Scientist: The site on this target, a beta-lactamase, poses a mixed chemical problem. Lysines and acids sit among two tyrosines and a few small greasy side chains, on helices, strands and loops. A binder has to pair the charges and still cover the greasy patches. The binder here is a nanobody, numbered sequentially along the chain shown.

Target sequence: MLYEKILDVIDLKKLNCAFVIENLKTGEKIAYNENVVVPSASLIKIPIMMEILNQVKEGKLSLKQRITVNDNVKVPFSILNLLESGNSYTLKDIITLMIIQSDNTAANILMDLAGMDNVNNYVKNLEIKNTVLQRKMMDSQARKEGRENKTTAADMAKFFEIIYKGEKAKESHSVIMKNILTAQLDNSVMRLNIPDDTLIAHKTGDLDGISHDAGIVYLPNVDYIFCGLTWDAVTNNFARETIGKISKIAYDYFISL

Starting nanobody: QVQLAETGGGLVQPGGARTLSCAASESLSGFPWLGWYRQAPGKPRELVAEIISSGYPIYGDSLKGRFTISRDNAANTVNLQMNNLAPEDTALYYCNAVKGKRGLLTNYWGQGTQVTVSS

A model of the two together, with the target as the first chain:
């Protein structure tokens, strides 16, 4: 059975794991530890993007508005941090970098633009209960004070259900999110053991001992949600490999249908 | 080289209907995403409809109910049924197909077919 095959590749002596796998054609799902609240790592960039697009829908922002990136906003793990100061990019460009490169400067700019309280209110209005944005990227003082970005596998599945079905968003914004997420350049986690030409709309996240990947896998006869979260891992490479194995088992199951 | 060819455009009276068809040089089953976009003069290209390989359709804003996208695997086409056409629907309509490799997306576009709704 699919559930038991997945559990067989999770070595609980070396990490903790949660997953949700949902057939988007039938609505059937399997889940494990899906409500365990963990640090989100960069998975929090999903609701950030969703609230930004909600503000675009409300007329408060425009995808074509330009944002100037100066030295005062730059943080590590960011292409924008490596580029010359004073350049401007569209809002859509900044969203794209936040997602496909996990650009932390882009994420912090978008949090300032949206307002962290607005992101959290958006999440609450979706009735998503265990996801909270409490700090900026690279904010080590906030982490020392106990403020952490958090989510669950179940909450991530709900975000991707909303993205897939186009609920609560403009249809054109759902396609924008799908296209950006599918241009994801981190192929080291859920894609690790599945074909390169499979389209996957997803977001990865990494912190010390944490590796996450969550998204939608598009197949010829069925699409499915995959959310794999790991924490307290002996190494991040082991965590990525574990998610890769789970993802391969799910892929083989769905491609056979 | 994937080639896409649109047919079915032309002049239409207000309130009329039209079906656009897109044929491909290779099997459409190899394309996870197929769609229709349109561009009116002086305006950006916009989504009309997309159908993913599972058959799930996505429509552009305010087009659901009037427009229906379908995939015909036997004919190797992706089709757009347009009903209750208005002058605002006048545009060049493009077929689109998407492939990707490790996040590097490739969009294939047809040359487009003109739909003109008389005023």
């Amino acid at each position: 059975m699919l559930y038991e095959k997945i559990l067989d590749v999770i070595d609980l002596k070396k990490l903790n794991c949660a997953f949700v796998i949902e057939n988007l054609k039938t609505g059937e799902k399997i889940a494990y530890n899906e409500n365990v609240v963990v640090p989100s790592a960069s998975l929090i960039k999903i609701p950030i993007m969703m609230e930004i697009l909600n503000q675009v829908k409300e007329g408060k922002l425009s995808l074509k508005q330009r944002i100037t990136v100066n030295d005062n906003v730059k943080v590590p793990f960011s292409i924008l941090n490596l580029l010359e100061s004073g350049n401007s990019y569209t809002l859509k460009d900044i969203i794209t970098l936040m997602i496909i490169q996990s650009d932390n400067t882009a994420a912090n700019i978008l949090m300032d633009l949206a307002g962290m309280d607005n992101v959290n209110n958006y999440v609450k209005n979706l009735e998503i209960k265990n996801t909270v944005l409490q700090r900026k990227m690279m904010d080590s003082q906030a982490r020392k004070e106990g403020r952490e970005n958090k989510t669950t596998a179940a909450d991530m599945a709900k975000f991707f259900e909303i993205i897939y079905k186009g609920e609560k968003a403009k249809e054109s914004h759902s396609v924008i999110m799908k296209n950006i997420l599918t241009a994801q350049l981190d192929n080291s986690v859920m894609r690790l053991n599945i074909p390169d030409d499979t389209l996957i709309a997803h977001k990865t996240g990494d912190l010390d001992g944490i590796s996450h990947d969550a998204g939608i896998v598009y197949l010829p006869n069925v699409d499915y949600i995959f959310c794999g979260l790991t924490w307290d891992a002996v190494t991040n490479n082991f965590a990525r490999e574990t998610i890769g194995k789970i993802s391969k088992i799910a892929y083989d199951y769905f491609i056979s249908l | 080289q994937v080639q896409l060819a649109e047919t079915g455009g032309g002049l239409v009276q207000p309130g009329g209907a039209r079906t656009l068809s897109c044929a491909a040089s290779e099997s459409l089953s190899g394309f996870p995403w197929l769609g229709w976009y349109r561009q009116a003069p002086g305006k950006p290209r916009e989504l009309v409809a997309e159908i993913i390989s599972s058959g799930y359709p996505i429509y552009g804003d305010s087009l659901k109910g009037r427009f229906t996208i379908s995939r015909d695997n036997a004919a190797n086409t992706v089709n757009l049924q347009m009903n209750n056409l208005a002058p605002e629907d006048t545009a060049l309509y493009y077929c689109n197909a998407v492939k990707g490799k490790r996040g590097l997306l490739t969009n294939y576009w047809g040359q487009g077919t003109q739909v003109t709704v008389s005023s």

Colleague: Everything we say about structure and binding comes from computation, not from measurement. In the starting model, the binder's E50 forms a salt bridge with the target's K178, D61 pairs with K170, and R102 pairs with D196. W33 and P32 in CDR1 cover L199, and W33 also reaches Y218. I52 and Y56 in CDR2 lie against Y164.

Scientist: Start with G100A, in CDR3. What does a single methyl group do there?

Colleague: The mutation is expected to hurt badly, so the starting design stays the best so far. G100 only grazes the target's D196, D197 and L199, and with A100 the model no longer settles on a binding pose. Probably there is little room for even a small side chain.

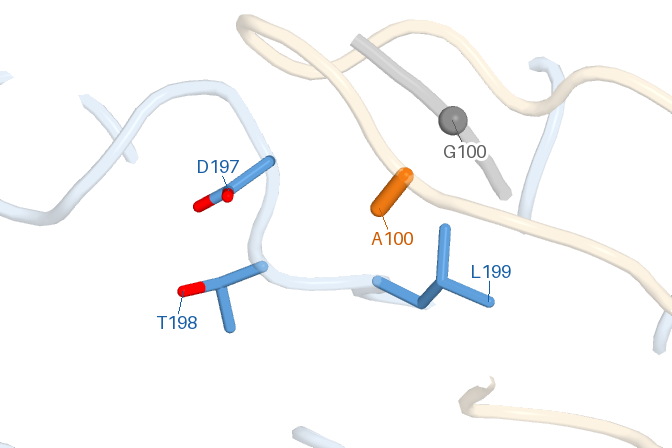
G100A laid onto the earlier design's pose, with the old side chain gray, the new one orange and the target's D197, T198 and L199 blue. In every panel, a dashed line is a polar contact in that particular model; the text counts only contacts that most of the models share.

Scientist: And E50D, in CDR2? The negative charge stays.

Colleague: This mutant is expected to hurt badly too, and E50 is kept. E50 holds a salt bridge with K178 on a target helix. D50 has the same charge on a shorter side chain, so it may not reach the lysine well; no reliable pose emerges.

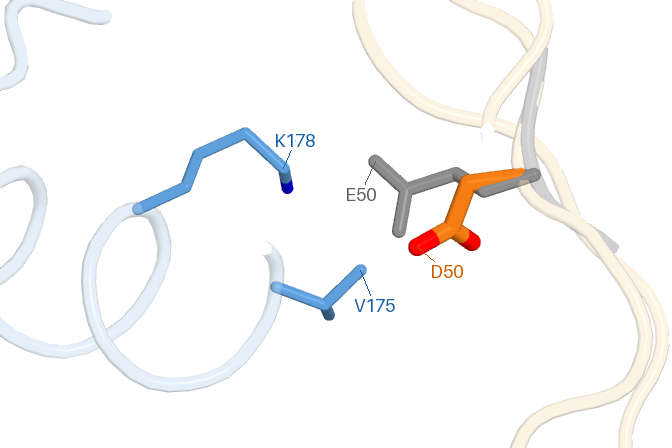
E50D laid onto the earlier design's pose, near the target's V175 and K178.

Scientist: Next is I58L, also in CDR2, which swaps one greasy side chain for another of the same size.

Colleague: It is expected to help, plainly, and L58 is carried forward. I58 makes only slight contact with V175 and K178, while L58 rests against E171 and V175. The likely gain is better greasy cover on this helix. It comes with a loss nearby: D61 gives up its H-bonds to the backbone of E171 and S172, though it keeps its salt bridge with K170.

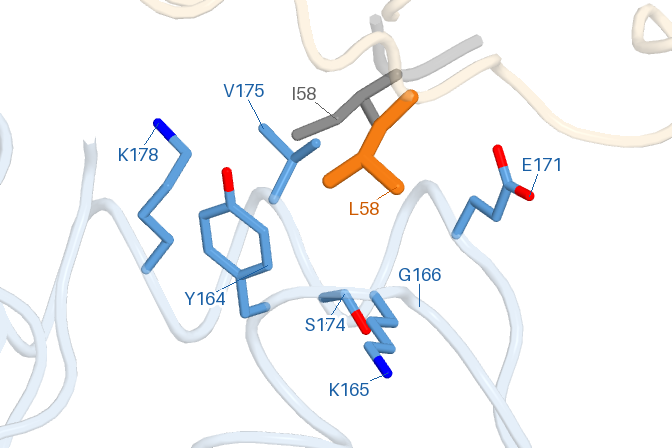
I58L beside the target's Y164, K165, G166, E171, S174, V175 and K178.

Scientist: On that design, take three CDR3 mutations together: G100K + R102P + L105F.

Colleague: The trio is expected to hurt severely, and none of it is kept. R102 has a salt bridge with D196 and backbone H-bonds to N187 and D196. P102 has no charge to offer D196, which is a likely part of the problem. L105 lightly touches N179, T182, A183 and L199. The binding pose is lost, and the three effects can't be separated.

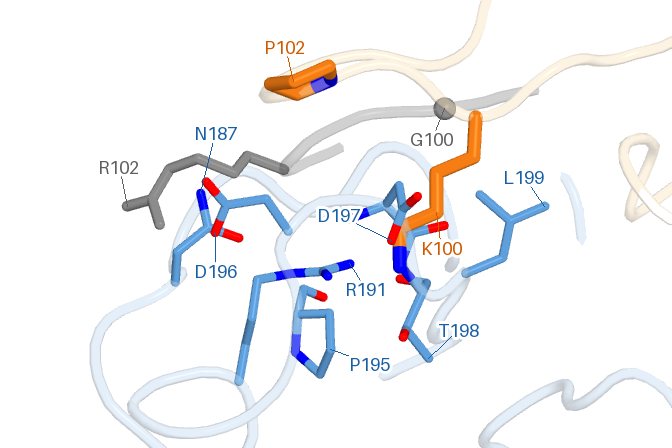
G100K and R102P laid onto the earlier design's pose, near the target's N187, R191, P195, D196, D197, T198 and L199.

Scientist: What about Y56R alone, in CDR2?

Colleague: It is expected to hurt, and by a lot, so Y56 stays. Y56 lies against Y164 and K165, and its side chain H-bonds to the backbone of K165. With R56 the model finds no dependable pose. The old contacts don't show why, since arginine is also long and able to H-bond.

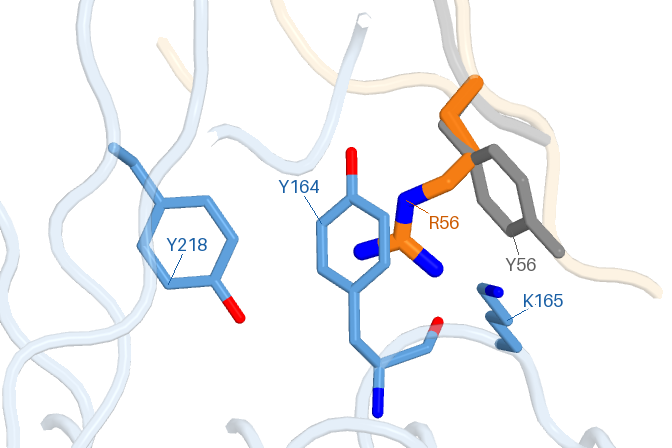
Y56R laid onto the earlier design's pose, near the target's Y164, K165 and Y218.

Scientist: Then Y56S + K101Y + L104W, the last two in CDR3?

Colleague: Together they are expected to hurt badly, and the best design so far is unchanged. S56 is probably too small to cover Y164 and K165 as Y56 does. K101 lies along D196, and L104 just brushes L185. With no trustworthy pose for the mutant, the blame can't be divided.

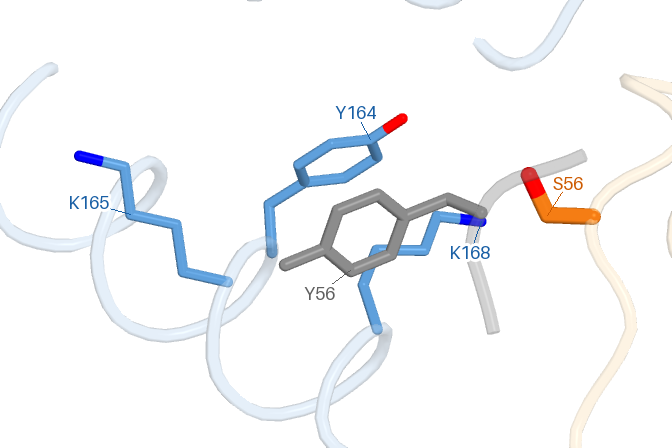
Y56S near the target's Y164, K165 and K168.

Scientist: Now W33N + S53I + Y56W, which spans CDR1 and CDR2.

Colleague: This is another mutant expected to hurt badly, and all three mutations are dropped. W33 covers K178, N179, T182, L199 and Y218. N33 is small and polar, a poor match for the greasy part of that surface. S53 packs against P220 and H-bonds to the backbone of L219, and Y56 has its usual contacts with Y164 and K165. None of these can be traced in the mutant, whose pose is unresolved.

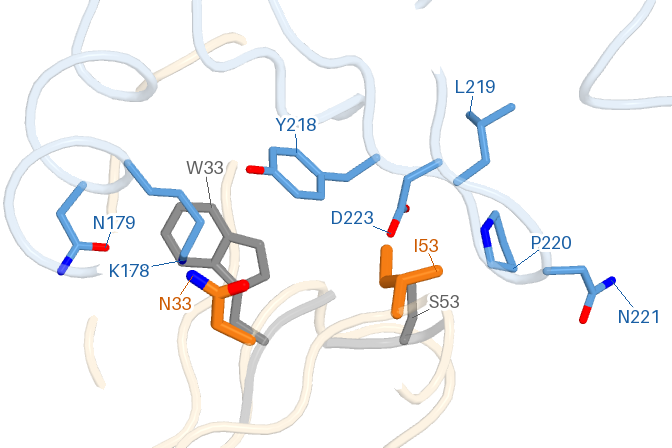
W33N and S53I laid onto the earlier design's pose, near the target's K178, N179, Y218, L219, P220, N221 and D223.

Scientist: Consider I52T + Y56E + L105S.

Colleague: Expected to hurt, again by a wide margin; nothing carries over. I52 packs against Y164 and Y218, Y56 against Y164 and K165, and L105 lies lightly by T182, A183 and L199. S105 is small and polar where the neighbors are partly greasy, which may contribute. The model can't place the mutant with confidence.

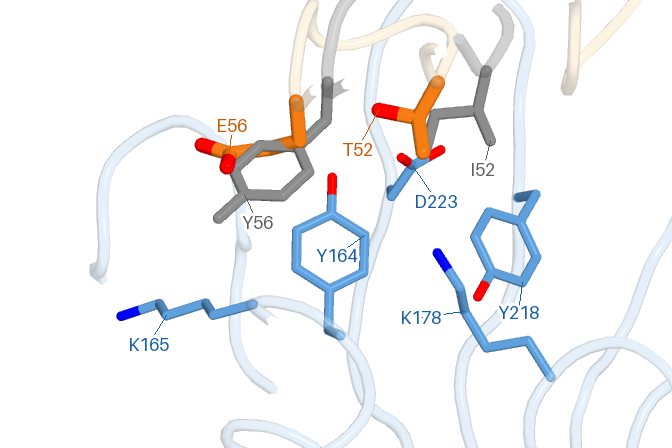
I52T and Y56E near the target's Y164, K165, K178, Y218 and D223.

Scientist: And V98R, at a CDR3 position with no steady target contact?

Colleague: It is expected to make almost no difference, so V98 stays. R98 gains an H-bond to N179, and L105 now packs against A183. The contacts don't explain why those additions bring no predicted benefit.

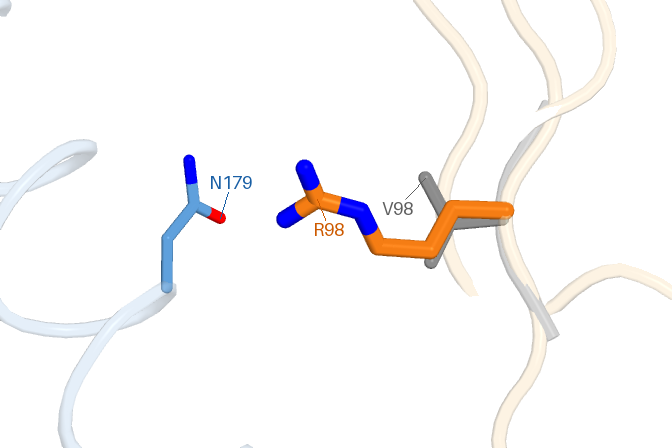
V98R beside the target's N179.

Scientist: Try E50D + G100S + G103N.

Colleague: The combination is expected to hurt badly, and the best design so far stands. E50 now packs on V175 as well as pairing with K178, and the shorter D50 probably serves K178 less well. G100 and G103 make only light contacts with the target's loops. The pose is lost, so their shares remain unknown.

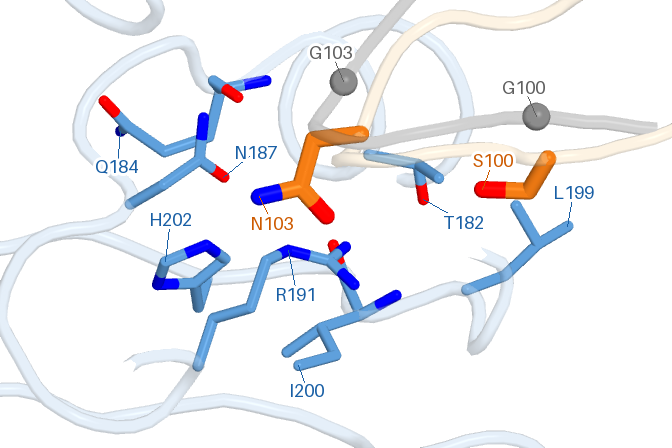
G100S and G103N laid onto the earlier design's pose, near the target's T182, Q184, N187, R191, L199, I200 and H202.

Scientist: What does W33I do by itself?

Colleague: In this design it is expected to hurt badly, and W33 is retained. The tryptophan spreads over K178, N179, T182, L199 and Y218. Isoleucine is greasy but smaller, so it probably leaves some of that surface bare. No firm pose is predicted.

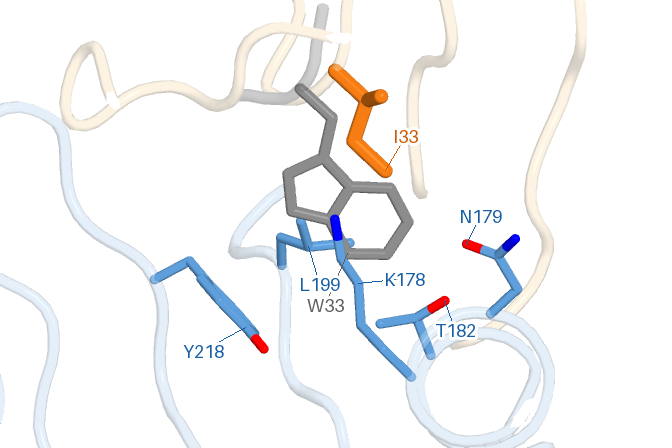
W33I near the target's K178, N179, T182, L199 and Y218.

Scientist: P32L + I52M + S54T makes three fairly conservative mutations.

Colleague: Even so, the mutant is expected to hurt badly, and none is adopted. P32 packs on L199, I52 on Y164 and Y218, and S54 H-bonds to D223. The replacements are chemically similar, so these contacts don't explain the collapse of the pose.

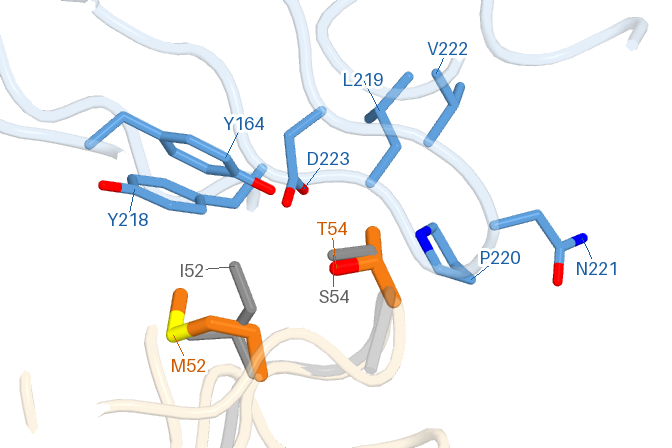
I52M and S54T laid onto the earlier design's pose, near the target's Y164, Y218, L219, P220, N221, V222 and D223.

Scientist: How about S54H + Y56I + Y59Q, all in CDR2?

Colleague: It is expected to hurt badly, and the old residues remain. I56 can't make the side-chain H-bond that Y56 makes to the backbone of K165, a plausible cost. S54 loses its settled H-bond to D223. Y59 holds E171 through its own backbone, so changing its side chain need not remove that bond, but the mutant has no clear pose to check.

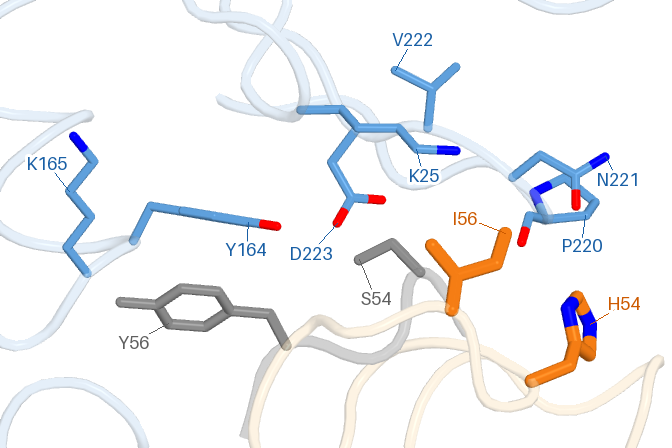
S54H and Y56I laid onto the earlier design's pose, near the target's K25, Y164, K165, P220, N221, V222 and D223.

Scientist: Next, E50L + G103Q + L105Q.

Colleague: Expected to hurt, and heavily; the best design so far doesn't change. L50 has no charge with which to answer K178, probably a serious loss. G103 and L105 touch the target only lightly, and the model gives no usable pose to show what their glutamines do.

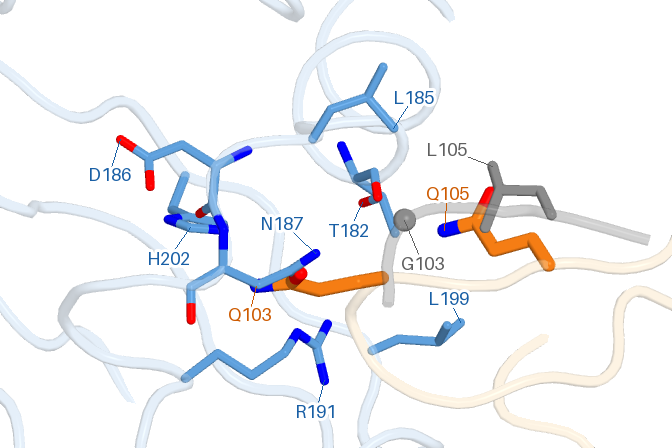
G103Q and L105Q laid onto the earlier design's pose, near the target's T182, L185, D186, N187, R191, L199 and H202.

Scientist: Then I52T + Y56R + L105V.

Colleague: This trio is expected to help, plainly, and all three mutations join L58. R56 keeps every contact Y56 had, including the H-bond to the backbone of K165; its length and polarity likely allow that. T52 keeps Y164 but lets go of Y218, which P32 picks up. V105 packs on T182, while W33 loses N179. Y56R alone was expected to hurt, so its company matters, though we can't say which partner.

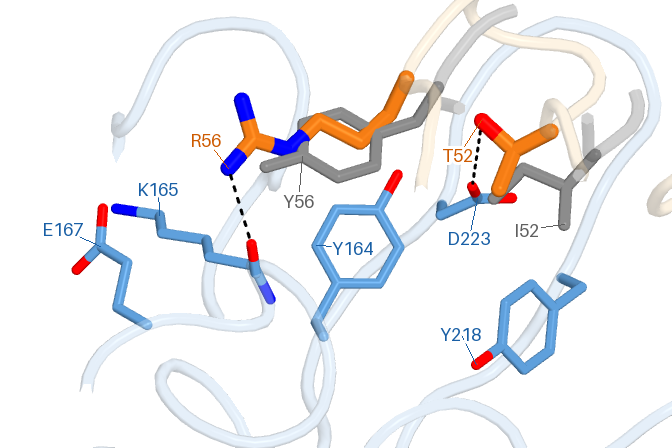
I52T and Y56R near the target's Y164, K165, E167, Y218 and D223.

Scientist: On that new best design, test W33I + S53A + K101Y.

Colleague: It is expected to help, again plainly, and all three are carried forward. Y101 packs on D196 and D197 and H-bonds to D196, where K101 only packed on D196. A polar aromatic side chain probably suits that loop. I33 keeps L199 and Y218 but gives up K178 and T182, and A53 keeps P220 without the H-bond to L219. Nearby, T52 moves from Y164 to Y218. The credit is shared, and W33I alone failed in an earlier design.

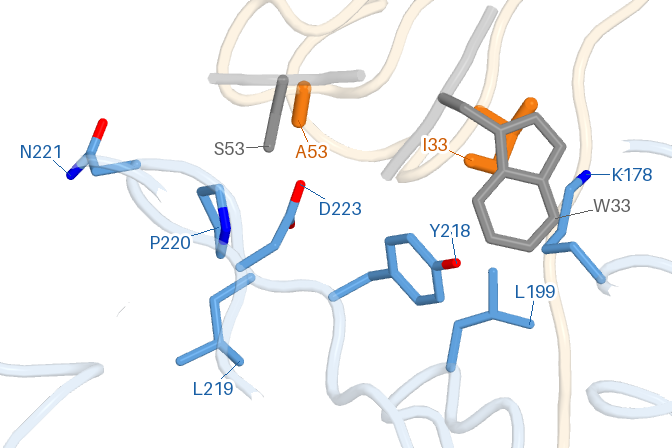
W33I and S53A near the target's K178, L199, Y218, L219, P220, N221 and D223.

Scientist: And E50D + Y59E + V105T?

Colleague: This one is expected to hurt badly, and the best design so far holds. E50 pairs with K178, Y59's backbone H-bonds to E171, and V105 packs on T182 and A183. E59 would put an acid close to the target's own E171, which may repel it. The pose is lost, so the mutations can't be ranked.

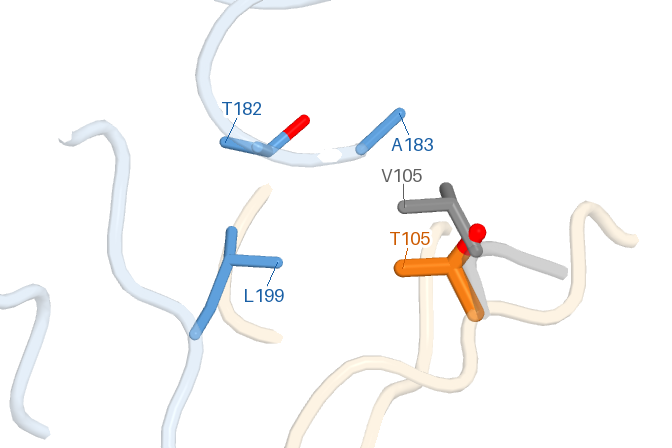
V105T laid onto the earlier design's pose, near the target's T182, A183 and L199.

Scientist: Which design comes out on top, then?

Colleague: The one with W33I, I52T, S53A, Y56R, I58L, K101Y and L105V. It is expected to bind far better than the start, and its modelled interface is confident.

Final nanobody: QVQLAETGGGLVQPGGARTLSCAASESLSGFPILGWYRQAPGKPRELVAEITASGRPLYGDSLKGRFTISRDNAANTVNLQMNNLAPEDTALYYCNAVKGYRGLVTNYWGQGTQVTVSS

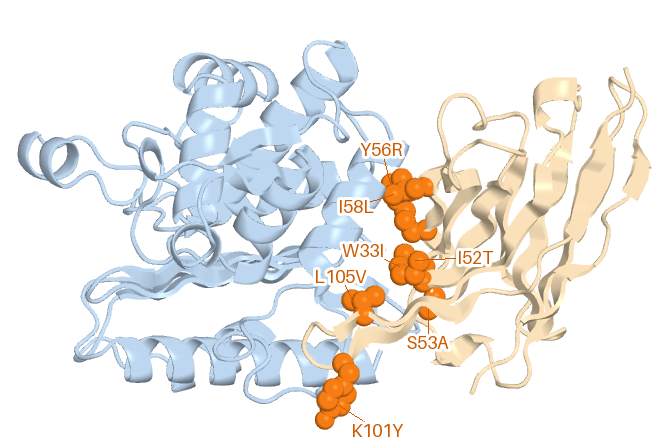
The whole final complex, with the target pale blue, the binder pale orange and the side chains that differ from the start as orange spheres.

Scientist: So what does this target want from a binder?

Colleague: The predictions favor matched charges first. Keep E50 for K178: D50 fails alone and in company, and L50 fails in company. R102 pairs with D196 and D61 with K170; P102 fails only within a trio, and D61 is never varied.

Around these, they favor greasy cover. L58 against E171 and V175 is the one gain that a single mutation isolates. Position 105, by T182 and A183, seems to want a compact greasy side chain: valine is in the best design, while F, S, Q and T all fail, though always in company. Position 33 needs a greasy residue facing L199 and Y218, but whether isoleucine works depends on the rest of the design.

Position 56 wants a long side chain that covers Y164 and H-bonds to the backbone of K165. Arginine does this only with the right partners. Y101 suits D196 and D197 in the final design, yet it also appears in a failed trio.

As for what to avoid, leave G100 bare, since alanine alone is enough to lose the pose. Be wary of changing S54 or G103, whose mutants all fail, though never tested alone. And don't count on an extra H-bond: R98 gains one with no expected benefit.